# Substitutions in a minibinder against an aminoglycoside acetyltransferase

The target was an aminoglycoside acetyltransferase from the Terrabacteria group.

Target sequence: MDIRRAQPDDFPYLKPMLLDMGFVDHPAALETRFAHFCADPFHHLFVALRAEERLGYAAVHDYGPHLRSGDRHRTAKLDDLYTRPDARRQGVGRALMRGVEAWAQTAPVRYVFWYANQREAGPAYRAMGYAAQPSGQEGYDFFEIDLGNPDLRLPHALRGS

Starting binder sequence: MIRVDMLEDALVLIRHDLGNNAKVKATKISDNLYSVRAVDEDGNKYLYEVLKFIDYYLITAKS

The predicted pose of the binder on its target:
């Protein structure tokens, strides 16, 4: 299974996934927004492939450097992690998260954070080895990768450090 | 200025800026303004303002 940056020509395959995730505003503009995100230096889209089959995607928003501290405390948010229903339980989500962490290690970010529903995606993240933390959102847990803290990284990546 | 989708995102970014062990507390001042007090692990105190707009929040530092 290969993880790579999304490109504009992935859109026909990812469009059903984006619609399934929901909360799509102005879907007629979705293709143009997708193409802009593929080129944007502060948005990072990853696609999971098996041969030419697109199995899922991840979307990351890098908030950029701080004026005073630069990149030392630079933070990104994982906005989306999606696996096609017929590709679930095949390690796609774990492979995408490995891709996100590998990107973060080569990017000038310290933190990647996200939230997950306690009854749905939350259990999947815990099964990957991420630690759930309290969230201010009812029914959600908070998660993060902290590249300066081995206890807050994906466990298989931590074994190599 | 950093724009985030939720107030909790703003608190995460403030905590990260000061160090992950910092303590951060928001107080609502008005319908579109939050005061955020923060204390880093050395006990230094900071004040931020978070402005609420229709579909995002904006973080500003006061001290």
């Amino acid at each position: 299974m290969d993880i790579r940056r999304a490109q504009p020509d992935d859109f026909p395959y990812l469009k059903p996934m984006l619609l399934d995730m929901g909360f799509v505003d102005h879907p007629a503009a979705l293709e143009t927004r997708f193409a802009h995100f593929c080129a944007d230096p502060f948005h990072h889209l990853f696609v999971a492939l098996r041969a030419e089959e697109r199995l899922g995607y991840a979307a990351v928003h890098d908030y950029g450097p701080h004026l005073r501290s630069g990149d030392r405390h630079r933070t990104a948010k994982l906005d989306d992690l999606y696996t096609r229903p017929d590709a679930r339980r095949q390690g796609v989500g774990r492979a995408l998260m490995r891709g996100v962490e590998a990107w973060a290690q080569t990017a000038p970010v310290r933190y990647v954070f996200w939230y997950a529903n306690q009854r749905e995606a939350g259990p999947a993240y815990r099964a990957m080895g991420y630690a759930a933390q309290p969230s201010g959102q009812e029914g959600y847990d908070f998660f993060e990768i902290d590249l300066g803290n081995p206890d807050l990284r994906l466990p298989h990546a931590l074994r190599g450090s | 200025m950093i724009r985030v989708d939720m107030l909790e995102d703003a608190l995460v970014l403030i905590r990260h800026d000061l160090g992950n062990n910092a303590k951060v507390k928001a107080t609502k001042i008005s319908d579109n303004l939050y005061s955020v007090r923060a204390v880093d692990e050395d006990g230094n105190k900071y004040l931020y303002e978070v402005l609420k707009f229709i579909d995002y929040y904006l973080i500003t530092a006061k001290s």

All structures and effects on binding described here came from computational prediction, not from laboratory measurement.

## R3N + D5P

With R3N + D5P, predicted binding was weaker than for the starting design. Binder R3, in the first strand, had grazed target Y63, and D5, in the following loop, had sat near the like charge of target D79. The variant could not be placed reliably on the target. Proline may have distorted the loop, outweighing any relief from repulsion. The starting sequence remained the working design.

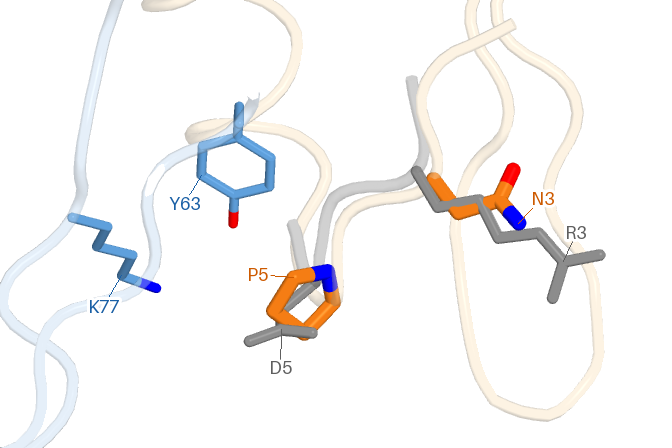
R3N + D5P near target Y63 and K77, with old side chains in gray, new ones in orange and target residues in blue. Dashes in these pictures mark polar contacts in a single prediction; only those that persist from model to model count as bonds in the text.

## D17E + N20Y

D17E + N20Y left predicted binding essentially unchanged. Binder D17, in the first helix, had rested against target H66; the longer glutamate formed a salt bridge with target R68 and a backbone hydrogen bond to H73. In the next loop, binder N20 had contacted target Y111 and hydrogen-bonded to E144 and D146, whereas tyrosine lay against L152. Gains and losses may have cancelled, and neither substitution was kept.

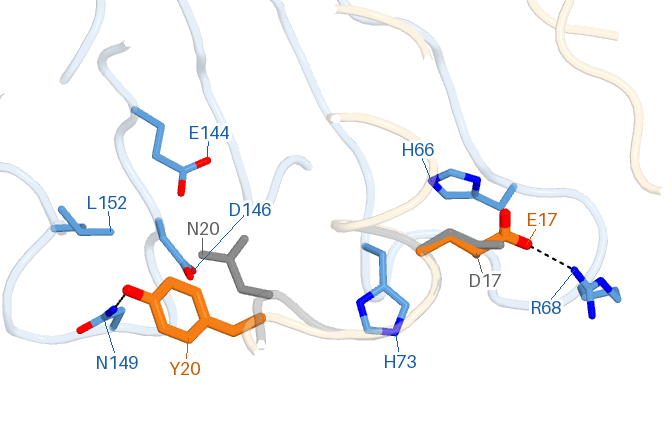
D17E + N20Y with target H66, R68, H73, E144, D146 and L152.

## V12L + H16F

V12L + H16F was predicted to weaken binding greatly. In the binder's helix, V12 had nestled against target F113 and F142. Binder H16 had hydrogen-bonded to target T75 and E144, and through its backbone to H73, while contacting Y111. No dependable complex emerged, perhaps because of added bulk or the loss of histidine's polar ring. Both were discarded.

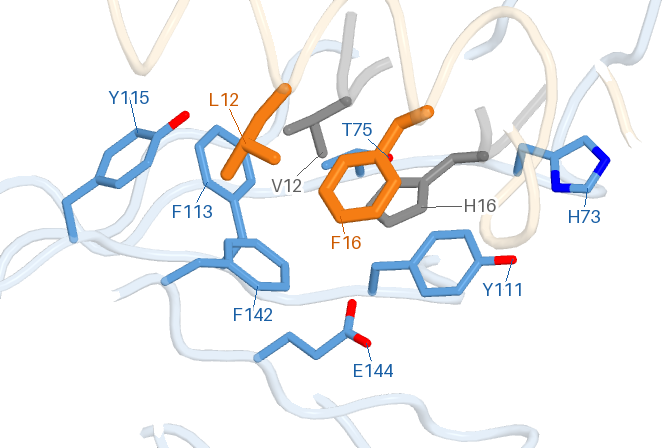
V12L + H16F among target T75, Y111, F113, F142 and E144.

## E8F + N20R

E8F + N20R was predicted to strengthen binding. Binder E8, early in the helix, had contacted target Y115 and S135 and hydrogen-bonded to the G136 backbone. Phenylalanine lay against target G136 and Q137, with a backbone hydrogen bond to Y115. R20 exchanged the asparagine's contacts for packing against target N149. Binder L13 also gained target H66, and binder D17 gained R68 and a hydrogen bond to the S69 backbone. Neither substitution could be credited alone, and both entered the working design.

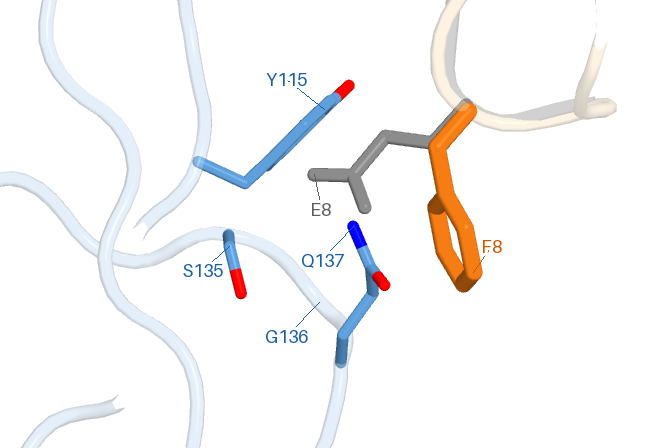
E8F beside target Y115, S135, G136 and Q137.

## H16F

On its own, H16F made predicted binding much weaker. Phenylalanine preserved the packing against target T75 and Y111 and the backbone bond to H73, but could not make the side-chain hydrogen bonds to T75 and E144. Binder R15 also lost its salt bridge to target E144, and binder L13 lost some packing. New polar contacts from binder D9 and D17 did not compensate, suggesting that this site needed histidine's hydrogen bonds as well as a ring. H16 stayed.

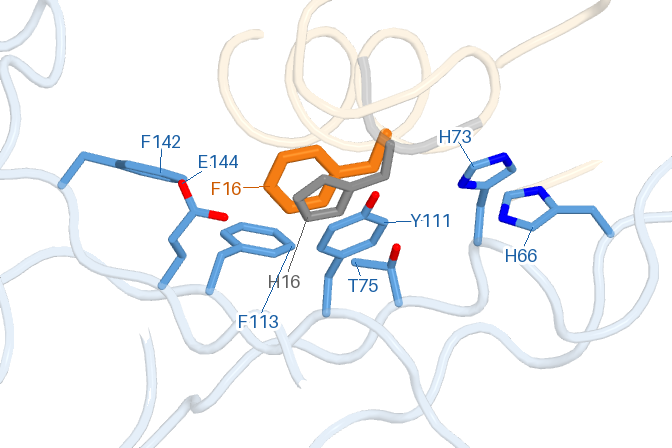
H16F with target H73, T75, Y111 and E144.

## G19F

G19F was predicted to destabilize the complex severely. Binder G19, in the loop after the helix, had only brushed target H73, and the variant had no trustworthy placement. Glycine permits backbone angles that other residues resist, so phenylalanine may have strained the turn or crowded the target. Glycine was retained.

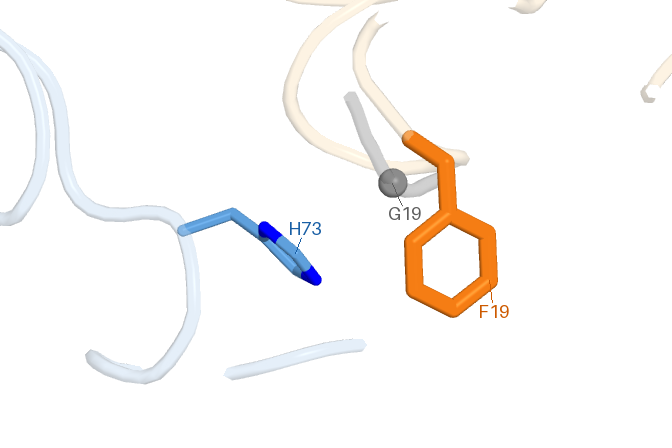
G19F next to target H73.

## M6L + S63N

Predicted binding was about the same with M6L + S63N. Binder M6, just before the helix, had leaned on target Y115; the shorter, branched leucine only skimmed Y115 and K77. The binder's last residue made no lasting contact as serine or asparagine. Both positions appeared peripheral, and the working design stood.

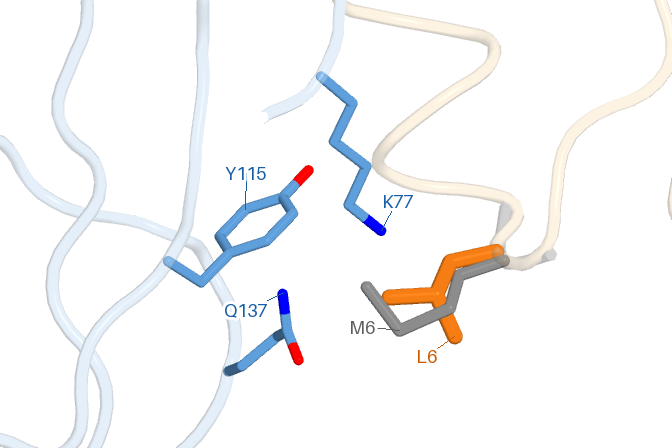
M6L near target K77, Y115 and Q137.

## L13Y + A61W

The L13Y + A61W variant was predicted to bind far more weakly. Binder L13 had fitted among target Y63, H66, T75 and F113, while A61, in the binder's last strand, lay at the edge of target L67. The model found no convincing arrangement for the variant. Either large aromatic could have overfilled its space, and neither was adopted.

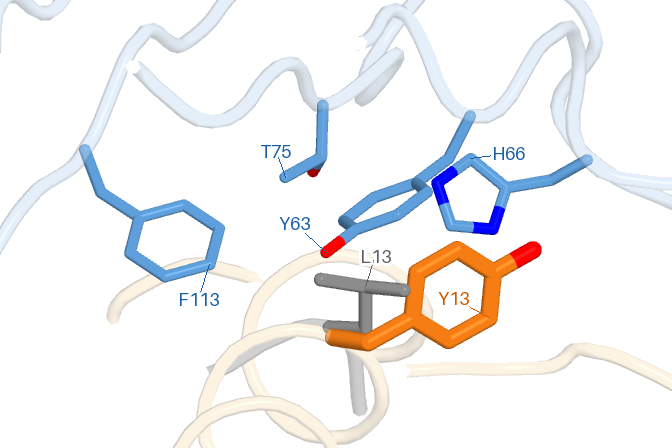
L13Y among target Y63, H66, T75 and F113.

## R15I

R15I reduced predicted binding. Binder R15 had reached from the helix to form a salt bridge with target E144, while the short, uncharged isoleucine made no persistent contact. Binder R20 took up a salt bridge with E144, apparently without making up the loss. R15 was kept.

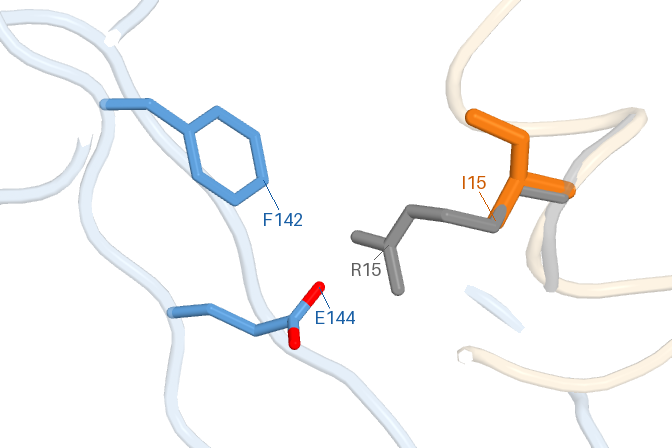
R15I near target F142 and E144.

## F8Q

Predicted binding improved with F8Q. Glutamine gave up binder F8's backbone bond to target Y115 and its packing on G136 and Q137, touching that region only lightly. Elsewhere, binder D9 gained a hydrogen bond to target Y115, binder Y48 settled against target R68, and binder D5 no longer sat close to target D79. The benefit may therefore have come from better seating of the whole binder. Q8 was carried forward.

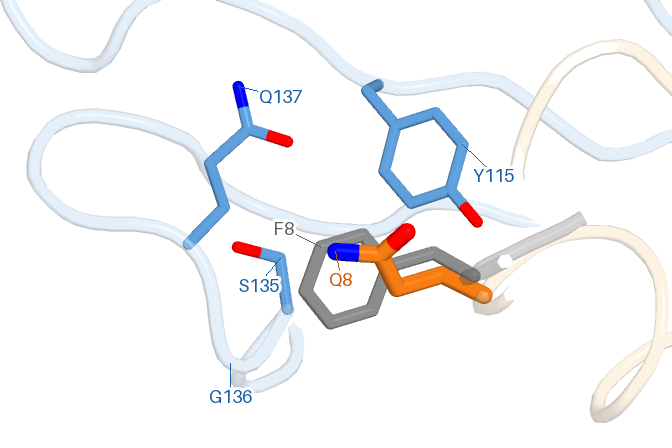
F8Q beside target Y115, S135, G136 and Q137.

## H16Y + A61E

H16Y + A61E sharply reduced predicted binding. Tyrosine still hydrogen-bonded to target E144 and added packing on F113, but lacked histidine's bond to T75. Binder E61 turned a glancing contact into a salt bridge with target R68, and binder R20 paired with target E144. However, binder R15 lost E144, L13 lost target H66, and D17 lost its bond to the target R68 backbone. As with H16F, a larger ring may have unsettled its neighbors, although A61E could have contributed. Both were dropped.

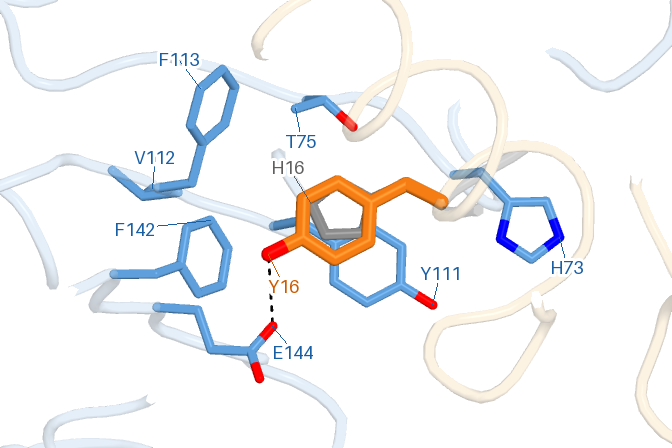
H16Y with target H73, T75, Y111, F113 and E144.

## T60S

T60S was predicted to weaken binding substantially. Binder T60, in the last strand, had just reached target L67, and serine had no stable contact. Binder D17 lost its hydrogen bond to the target R68 backbone, and binder Y48 came away from R68. The strand may have shifted, but so marginal a contact explained the size of the effect poorly. The working design kept T60.

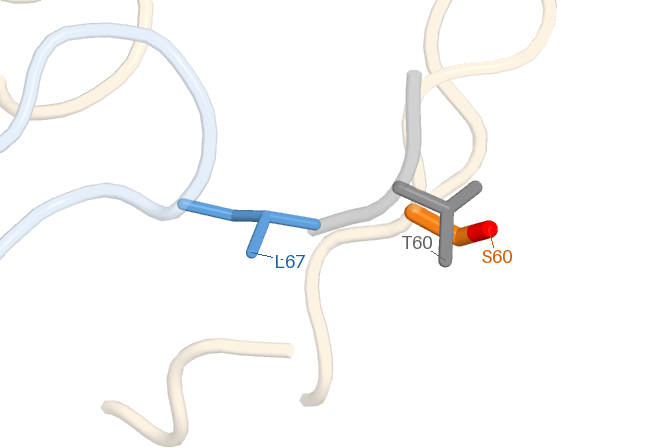
T60S next to target L67.

## H16N + L47Q

For H16N + L47Q, predicted binding was far weaker. The variant replaced both the binder's histidine and a fourth-strand leucine that had grazed target R68, and it gave no reliable binding geometry. Asparagine can hydrogen-bond but may have been too short to span target T75 and E144; L47Q could also have disturbed the binder's sheet. Neither was retained.

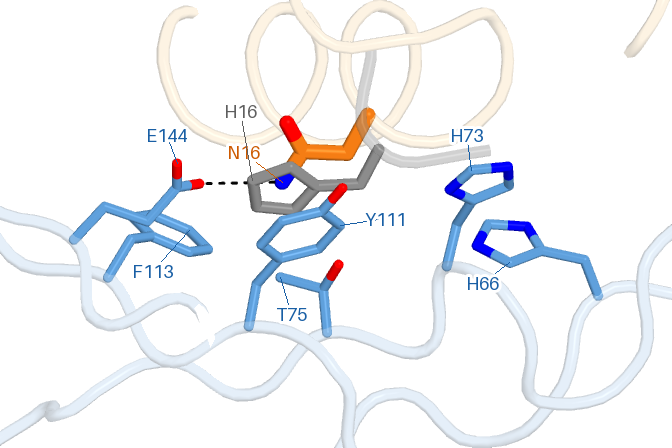
H16N with target H73, T75, Y111 and E144.

## D9W + R20E

D9W + R20E was predicted to destabilize the complex greatly. Binder D9, in the helix, had formed a salt bridge with target K77, hydrogen-bonded to Y115 and contacted F113. In the working design, binder R20 by now paired with target D146 and made a backbone bond to Y111. The variant's position was too uncertain to assign contacts. It removed both charge pairings and introduced an acid where the target was already acidic, a plausible reason for the loss. It was set aside.

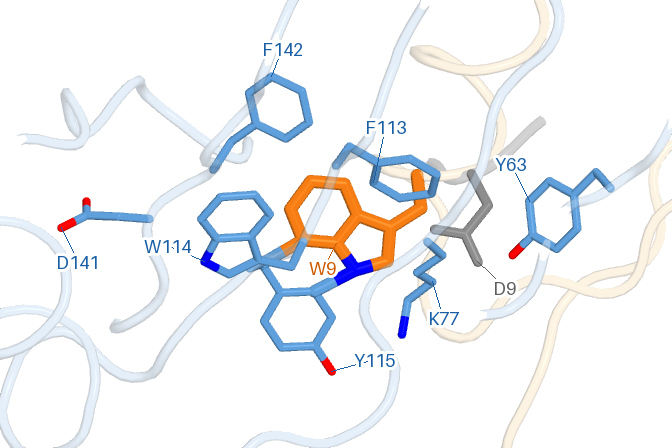
D9W among target Y63, K77, F113 and Y115.

## L7F + R37H

With L7F + R37H, the binder was predicted to bind more tightly. Neither position 7, in the helix, nor position 37, in the third strand, contacted the target consistently before or after. The only change in contacts was that binder M6 left target Y115, which did not explain the gain. Both substitutions joined the working design.

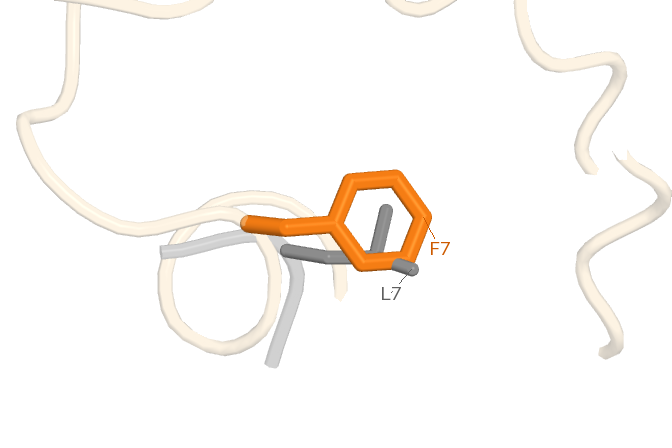
L7F, with no target residue close enough to be drawn.

## I2L + L18H

Predicted binding was much weaker after I2L + L18H. Binder I2, in the first strand, had rested on target Y63, and L18, at the helix's end, had lightly touched target R68 and H73. No credible complex was obtained. Leucine favors strands less than isoleucine does, and histidine may have disrupted hydrophobic packing within the binder, but the effects could not be separated. Both were rejected.

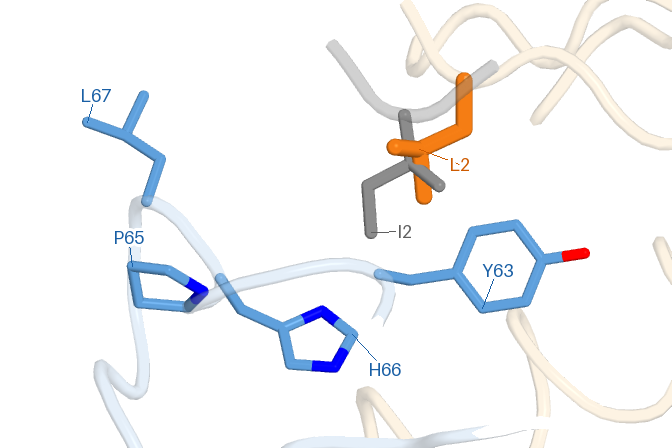
I2L near target Y63, P65, H66 and L67.

## Q8K + L13Q

The Q8K + L13Q variant was predicted to bind much more weakly. Binder Q8 had only skirted target Y115 and S135 through Q137, whereas binder L13 had packed among target Y63, H66, T75 and F113. The variant lacked a well-defined placement. A polar amide in that largely aromatic site seemed the likelier cause, though lysine was not tested alone. The working design was unchanged.

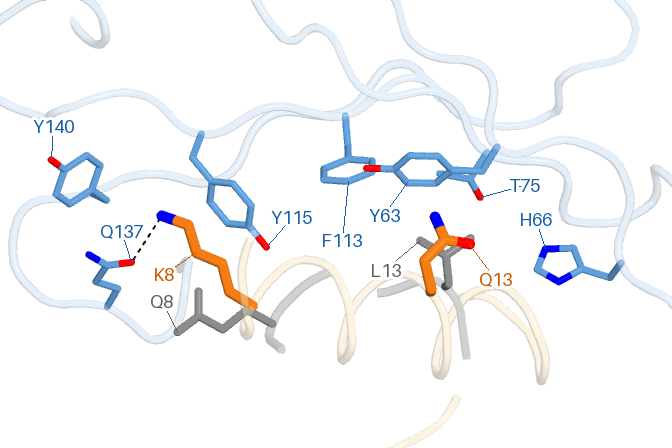
Q8K + L13Q with target Y63, H66, T75, F113, Y115 and Q137.

## N21K + T60S

N21K + T60S was predicted to stabilize the complex. Binder loop position 21 had no regular target contact with either side chain, and S60 brushed target L67 as threonine had. Binder G19 gained a backbone hydrogen bond to target H73. Since T60S alone had greatly reduced predicted binding earlier, its effect apparently depended on context, whether N21K or the intervening L7F + R37H. Both substitutions were carried forward.

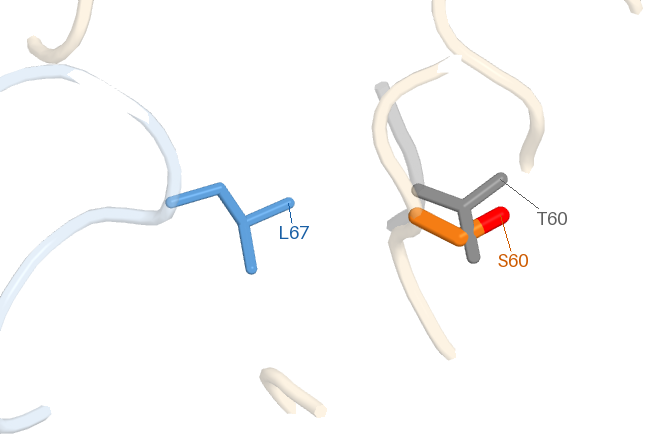
T60S beside target L67.

## H16R + R20G

H16R + R20G was predicted to weaken binding severely. Binder R16 formed a salt bridge with target E144 and kept Y111 and the backbone bond to H73, but lost T75 and F113. Glycine gave up all of binder R20's contacts, which now spanned target Y111, E144, D146 and L152. Binder R15 lost its salt bridge, possibly through competition with R16, and binder I2 and D17 lost contacts with target L67 and H73, respectively. Either substitution could have caused the decline, and neither was kept.

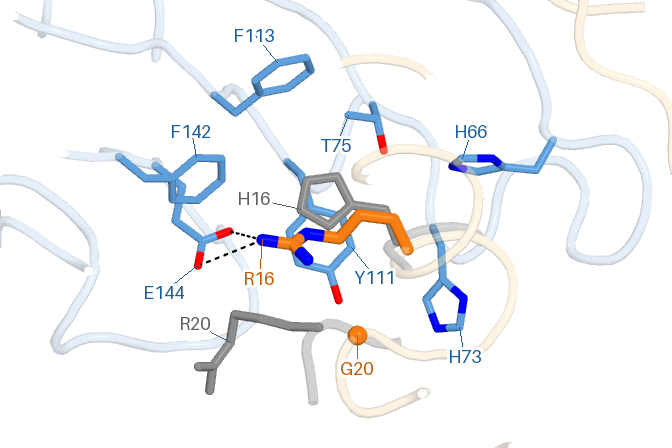
H16R + R20G with target H73, T75, Y111, F113 and E144.

## The resulting design

The best design overall was the N21K + T60S variant, which differed from the start by L7F + E8Q + N20R + N21K + R37H + T60S. Its predicted binding was far stronger than that of the starting design, and its interface was modelled with confidence.

Final binder sequence: MIRVDMFQDALVLIRHDLGRKAKVKATKISDNLYSVHAVDEDGNKYLYEVLKFIDYYLISAKS

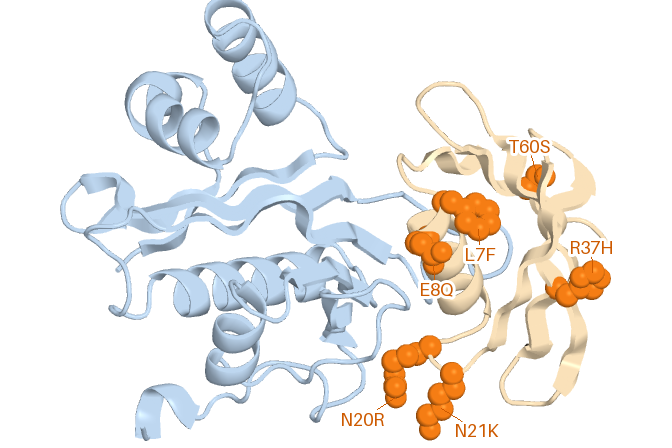
The final complex, with the target in pale blue, the binder in pale orange and side chains that differ from the start as orange spheres.

## What this target wants from a binder

The predictions favored a helix laid across the target's sheet, with medium-sized hydrophobic side chains in the middle: binder V12 against target F113 and F142, and binder L13 against target Y63, H66 and T75. Histidine was preferred at binder position 16, where it hydrogen-bonded to both target T75 and E144. Every variant replacing it was predicted to bind far more weakly, although only H16F was tested alone.

Around this center, the predictions favored complementary charges: an acid at binder position 9 for target K77, and arginines at 15 and 20 for target E144 and D146. Glycine suited position 19, and glutamine was preferred to phenylalanine at 8. The target loop from H66 to S69 was held by binder D17 together with Y46, L47, Y48 and A61, while binder I2 and V4 covered target Y63.

The predictions argued against bulk at binder position 19 and loss of the charge at 15. Paired substitutions also suggested avoiding large aromatics at 9 and 13, a polar side chain at 13, and an acid or glycine at 20. A new salt bridge did not ensure stronger predicted binding, and peripheral substitutions needed judging in the context of the whole sequence.